# Designing a minibinder for a PUM-HD domain-containing protein

Our target is a PUM-HD domain-containing protein from commelinids.

Target sequence: QPIFDAAAVYCLDIGMQCHGCCVLQRCIARSTGEHKEKLVAAIARNGFELAQDAYGNYVVQYVIELKVATANASLAQQFEGKYIHLSMQKFSSNVVEKCLKVFKEADKANIILELLSAPQFERLLLHPYANYVVYAALQNSKGSLHSALTNAIRPHVELLRTSPYCKRIYSRALLKK

Starting binder: GMTPRQRRAKEIADSMLDFMEENNVVDPEVIEWVRNLRAEGLPDEDVVKLLGMIMQIAEKREARQ

Modelled complex:
């Protein structure tokens, strides 16, 4: 436990540096067994702060792609209730897109339900970063959640046609056959 | 065979680890962590970069007191 905690503290600072994020990914890739599990867990535990960082977001995305169930559960727990906030930021919006692509269906559903709960949903559509998250949600949703997304988008069709951010959403949600 | 660059990196990594351990620059658990990464195949060029960043972080934390 002390060894694990000390490494976790350094991993956070290292992961937020230009060269450090790359070295850290190589550290994870080379690690095996218990050492890999500890390193992945340490990074995941700091996921909320790392996700919002210019370099740390890449480390979090790398961990998500490893598809380690306990790490992705920890990240989902940390991000719960914060997906709109994260989606509206330059760096963490990329992490939310990765979650939508990789997380298991129940966790993806929670993200989509949070997006749909936005007080002014059109804010997401017009936002320079969150629009990409809405598009990722469309690409990675099925059934009733996909329908709920398209129904939430449809009233704003005129904004979508004229906004530089929204062409892909307009095409995917309203024109796709 | 090692290239000259790889041999230099090994010598630097060995020296940095010995120095940091002997002078208690960081908790022993941190030294063990880096030695395990190296044993698992992290190239010595990356070990040197990692140790350099750790030393900078440790120095910053000591200055804050």
């Amino acid at each position: 436990q002390p060894i694990f905690d000390a490494a976790a503290v350094y991993c956070l600072d290292i992961g937020m540096q230009c060269h450090g994020c790359c070295v850290l990914q190589r550290c994870i890739a080379r690690s095996t067994g218990e050492h890999k599990e500890k390193l992945v867990a340490a990074i995941a535990r700091n996921g909320f702060e790392l996700a919002q960082d210019a370099y740390g977001n890449y480390v979090v995305q790398y961990v998500i792609e490893l598809k380690v169930a306990t790490a992705n559960a920890s990240l989902a727990q940390q991000f719960e209730g914060k997906y709109i906030h994260l989606s509206m930021q330059k760096f963490s919006s990329n992490v939310v897109e990765k979650c939508l692509k990789v997380f298991k269906e129940a966790d993806k559903a929670n993200i989509i339900l949070e997006l749909l709960s936005a007080p002014q949903f059109e804010r997401l559509l017009l936002h320079p970063y969150a629009n990409y998250v809405v598009y990722a949600a469309l690409q990675n949703s099925k059934g009733s959640l996909h329908s709920a997304l398209t129904n939430a988008i449809r009233p704003h069709v005129e904004l979508l046609r004229t906004s530089p951010y929204c062409k892909r959403i307009y095409s995917r949600a309203l024109l796709k056959k | 065979g090692m290239t000259p660059r790889q041999r230099r990196a090994k010598e630097i990594a060995d020296s940095m680890l010995d120095f940091m351990e002997e002078n208690n620059v960081v908790d022993p658990e941190v030294i063990e962590w880096v030695r395990n990464l190296r044993a698992e195949g992290l190239p010595d060029e990356d070990v040197v970069k990692l140790l350099g960043m750790i030393m900078q972080i440790a120095e910053k934390r000591e200055a804050r007191q």

The structures here are models, so read every effect on binding as a prediction, not a measurement.

## The binder's second and third helices

We begin with Glu32 to Asn, in the binder's second helix, and the design performs about as well in silico as the starting sequence, which remains our baseline. The mutation removes a negative charge, but neither version has a reliable placement on the target, so we have no contacts to compare.

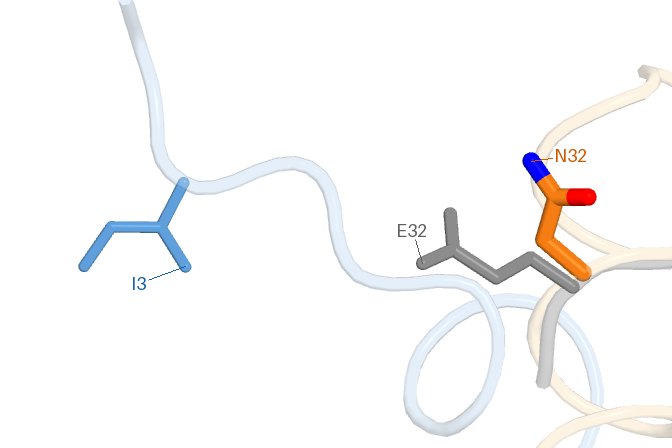
Binder Glu32 to Asn near target Ile3, with the old side chain in gray, the new one in orange and target residues in blue. In every panel, a dashed line is a polar contact in that particular model; only those that persist from model to model count as bonds in the text.

Next comes Arg61 to Tyr, in the third helix, which underperforms in silico. An aromatic ring replaces a flexible, positive side chain. With the docking uncertain in both models, we can't tie the loss to any contact.

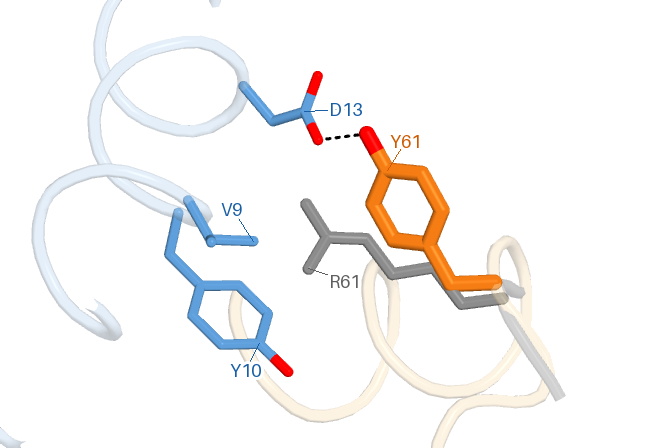
Binder Arg61 to Tyr, with target Val9, Tyr10 and Asp13.

Asp46 to Ser, earlier in that helix, is predicted to destabilize the complex. Losing the negative charge may matter, but again neither model offers a trustworthy interface.

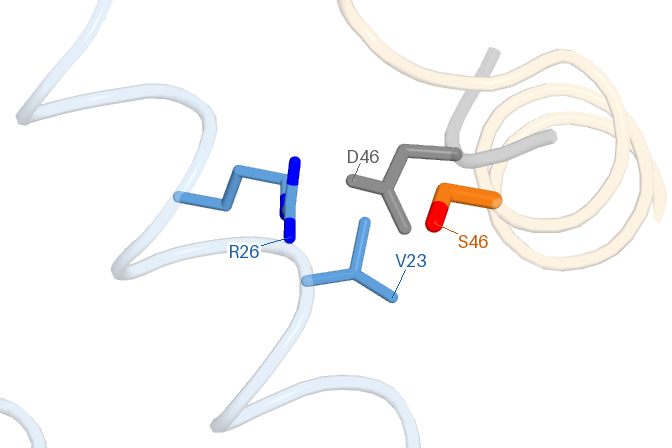
Binder Asp46 to Ser, with target Val23 and Arg26.

With Arg61 to Lys, predicted stability is about unchanged. The placement is still unresolved, though lysine keeps the positive charge that tyrosine lacks, which may be why it is tolerated.

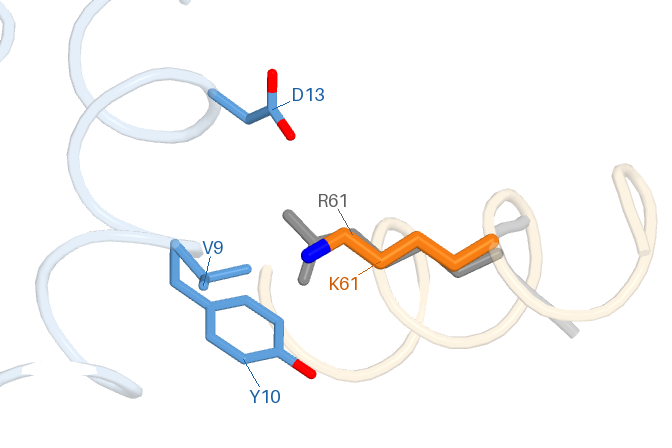
Binder Arg61 to Lys, with target Val9, Tyr10 and Asp13.

Back in the second helix, Val30 to Gly roughly matches the baseline in silico. Glycine usually weakens a helix, but these two uncertainly docked models reveal no such cost.

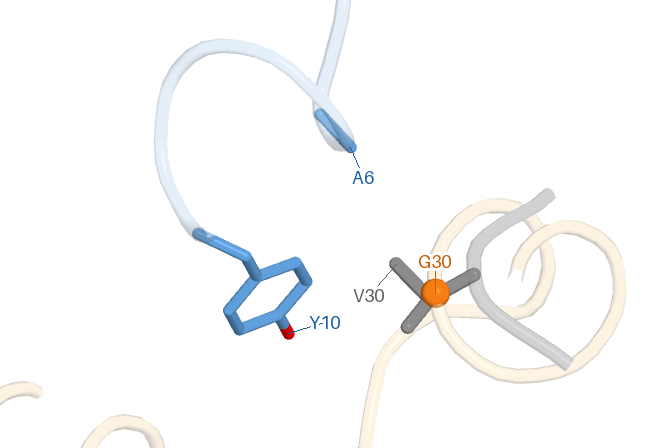
Binder Val30 to Gly, with target Ala6 and Tyr10.

Ala58 to Val, in the third helix, also makes little predicted difference. The extra bulk doesn't settle the binder onto the target, and we keep the starting sequence.

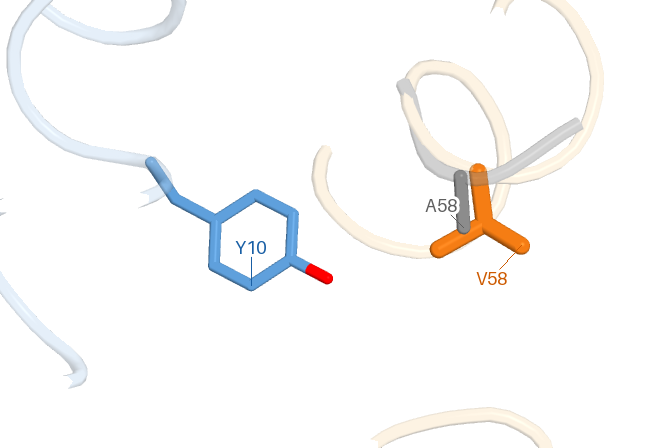
Binder Ala58 to Val, with target Tyr10.

Now take Glu40 to Asp, at the end of the second helix. This design outperforms the baseline in silico and replaces it. We finally have a credible placement, in which Asp40 just grazes the target's Arg30, Ser31 and Thr32. The charge is the same, so perhaps the shorter side chain fits better, though such light contact doesn't fully explain the gain.

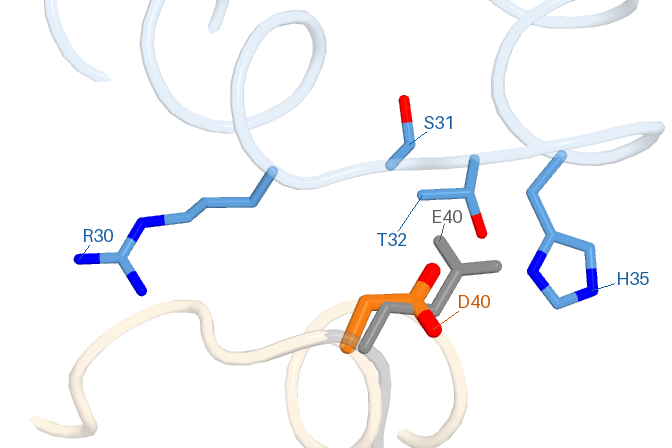
Binder Glu40 to Asp, with target Arg30, Ser31, Thr32 and His35.

## Around the target's first helix

On this new baseline, Arg61 to Asn is predicted to destabilize the complex. The binder's arginine rests against the target's Val9, hydrogen-bonds to its backbone and forms a salt bridge with Asp13. Asparagine is short and neutral, probably a poor match for that acidic site, and the docking becomes uncertain again.

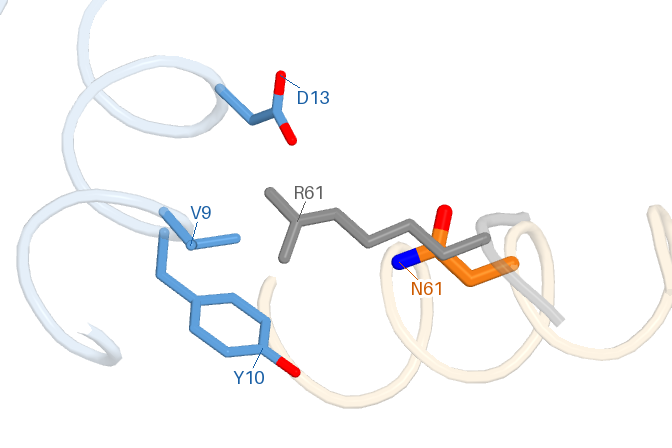
Binder Arg61 to Asn, with target Val9, Tyr10 and Asp13.

Asp27 to Leu, in the loop before the second helix, underperforms in silico. The aspartate only brushes the target's Phe4. You might expect leucine to suit an aromatic neighbor, yet the model no longer places the binder reliably. Such a faint original contact does little to account for that.

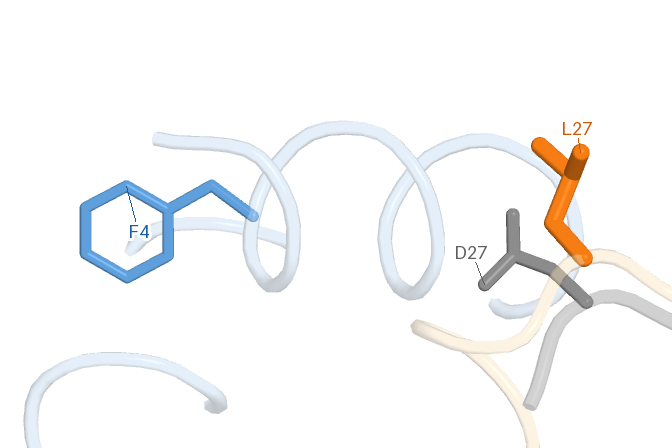
Binder Asp27 to Leu, with target Phe4.

For Arg61 to Trp, the prediction is a less stable complex. Tryptophan is large but cannot form the salt bridge to the target's Asp13, and the binder's position is again ill-defined. Size alone doesn't seem to be what this site needs.

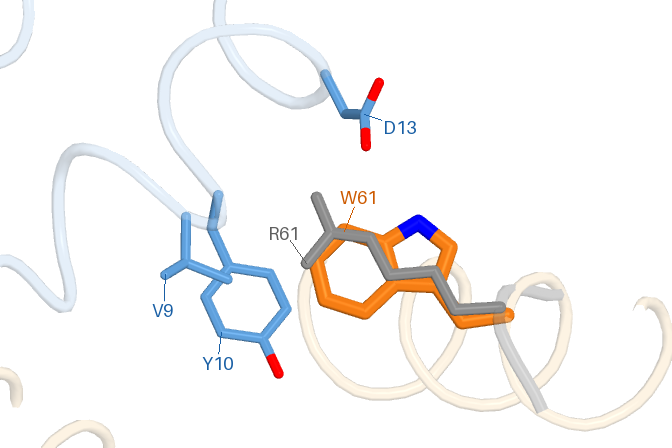
Binder Arg61 to Trp, with target Val9, Tyr10 and Asp13.

Asn36 to Leu, in the second helix, is predicted to stabilize the complex, and we carry it forward with Asp40. The asparagine leans on the target's His35 and hydrogen-bonds to it, whereas leucine lies against Ile3.

The rest of the interface shifts too. The binder's Trp33 gains contact with the target's Cys11 and Leu39, and its Pro43 meets Arg30. Meanwhile, binder Val30 leaves target Ala6, and binder Met53 leaves target Gln17. A reasonable inference is that better burial of nonpolar surface outweighs the lost hydrogen bond.

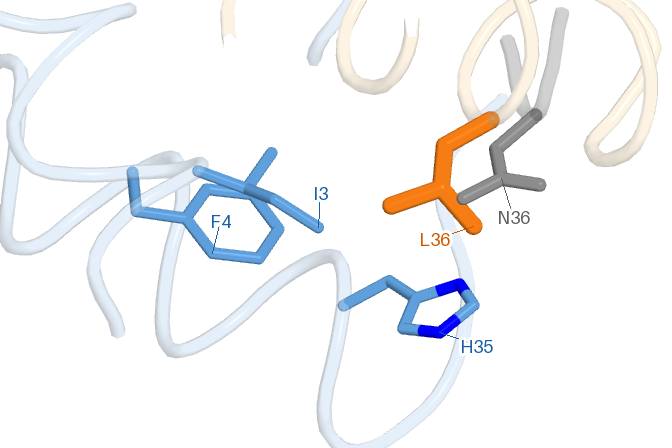
Binder Asn36 to Leu, with target Ile3, Phe4 and His35.

## The binder's loops

Pro43 to Glu, between the second and third helices, outperforms the baseline in silico. Proline simply sits against the target's Arg30, while glutamate forms a salt bridge with it. That pairing of charges is the likely benefit. Our baseline now carries Asp40, Leu36 and Glu43.

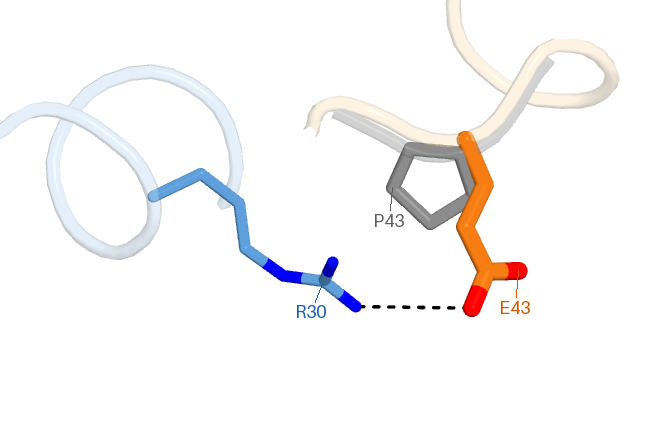
Binder Pro43 to Glu, with target Arg30.

In the preceding loop, Asp27 to Pro is predicted to destabilize the complex severely. Neither side chain keeps a steady hold on the target, so contacts don't explain it. Since leucine is also unfavorable here, aspartate may help shape the binder itself, perhaps by capping the start of the second helix. Proline would also constrain the backbone right beside the binder's Pro28.

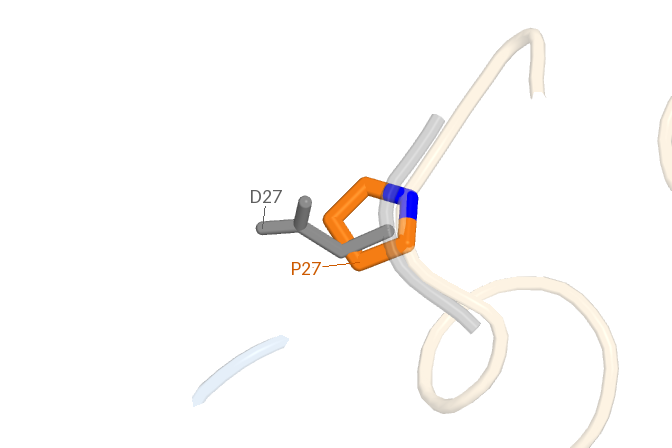
Binder Asp27 to Pro, with no target residue near enough to draw.

## Along the binder's third and first helices

Ile57 to Tyr, in the third helix, underperforms in silico by a wide margin. Isoleucine nestles among the target's Tyr10, Asp13 and Ile14, and with tyrosine the model loses any dependable docking. The ring is probably too bulky for that space.

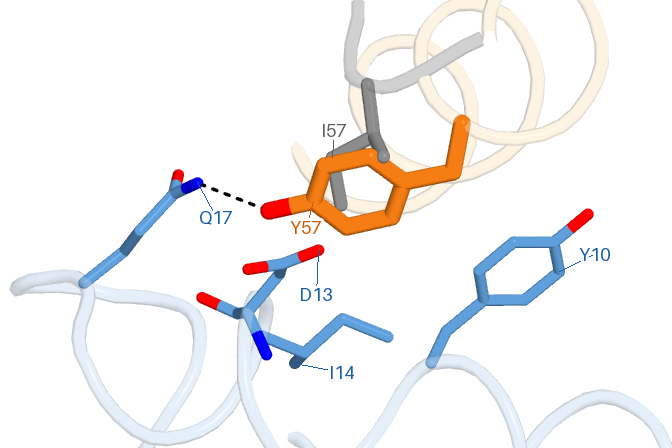
Binder Ile57 to Tyr, with target Tyr10, Asp13, Ile14 and Gln17.

What about Lys49 to Met, in the same helix? It is predicted to destabilize the complex. Lysine touches the target's Val23 but sits near the like charge of Arg26. Methionine keeps the Val23 contact and removes that apparent repulsion, so the contacts leave this loss unexplained. We keep the lysine.

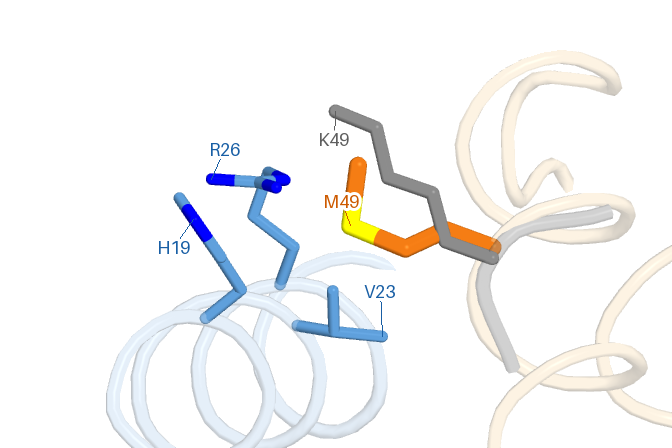
Binder Lys49 to Met, with target His19, Val23 and Arg26.

Over in the first helix, Ile12 to Lys comes out about level with the baseline in silico, and we don't adopt it. Neither residue makes lasting contact with the target, which may be why so different a side chain has so little effect.

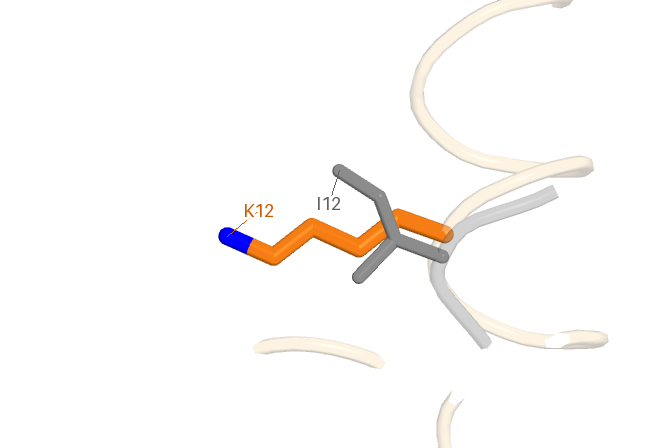
Binder Ile12 to Lys, with no target residue near enough to draw.

Returning to the third helix, Met53 to Ile underperforms in silico. In the baseline, methionine stretches across the target's Ile14, Gln17, Gly20 and Val23, but isoleucine reaches only Ile14. The binder's Trp33 and Leu50 also come into contact with Ile14, apparently without making up the difference. Both side chains are nonpolar, so length and flexibility look like the deciding features.

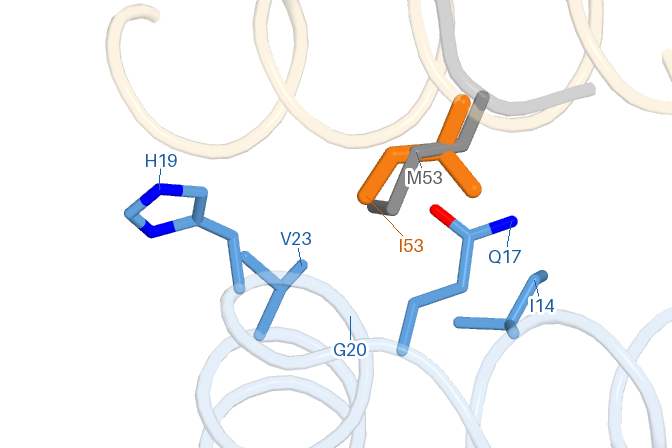
Binder Met53 to Ile, with target Ile14, Gln17, His19, Gly20 and Val23.

Arg61 to Lys, now in a binder with a defined interface, again leaves predicted stability about the same. Lysine only skims the target's Val9, and loses both the backbone hydrogen bond and the salt bridge to Asp13. Those exact bonds therefore seem dispensable. A positive charge in the neighborhood may be enough, which would fit the poorer predictions for tyrosine, asparagine and tryptophan. The baseline keeps arginine.

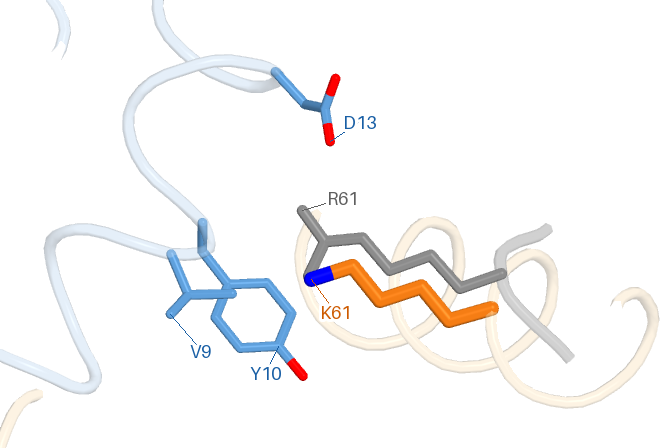
Binder Arg61 to Lys, with target Val9, Tyr10 and Asp13.

## The whole interface

The best design combines Asn36 to Leu, Glu40 to Asp and Pro43 to Glu. It far outperforms the starting binder in silico, and its interface is modeled with confidence.

Final binder: GMTPRQRRAKEIADSMLDFMEENNVVDPEVIEWVRLLRADGLEDEDVVKLLGMIMQIAEKREARQ

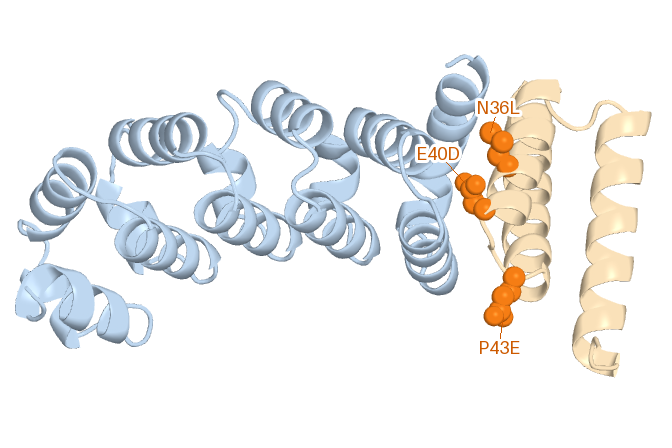
The final complex, with the target in pale blue, the binder in pale orange and the side chains that differ from the start as orange spheres.

So what does this target want? The predictions favor nonpolar side chains along the binder's second and third helices. In the second, Trp33 lies against the target's Ile3, Ala7, Cys11 and Leu39, while Leu37 meets Cys27. At position 36, leucine is preferred over asparagine and covers the target's Ile3 and Phe4.

In the third helix, Leu50 meets the target's Val23 and Ile54 meets Tyr10. Shape matters here, with the models favoring a long, flexible methionine at 53 and a compact isoleucine at 57.

Around that core, the predictions favor complementary charges. The binder's Glu43 pairs with the target's Arg30, and its Asp46 pairs with Arg26, a plausible reason for the earlier loss with serine. At 40, the shorter aspartate is preferred, and in the final model it touches the target's Ser31 and hydrogen-bonds to His35. At 61, near the target's Asp13, either arginine or lysine serves.

The predictions argue against tyrosine at 57, isoleucine at 53 and neutral replacements at 61. They also favor keeping the binder's Asp27 and Lys49, even though their contacts alone would never tell you so.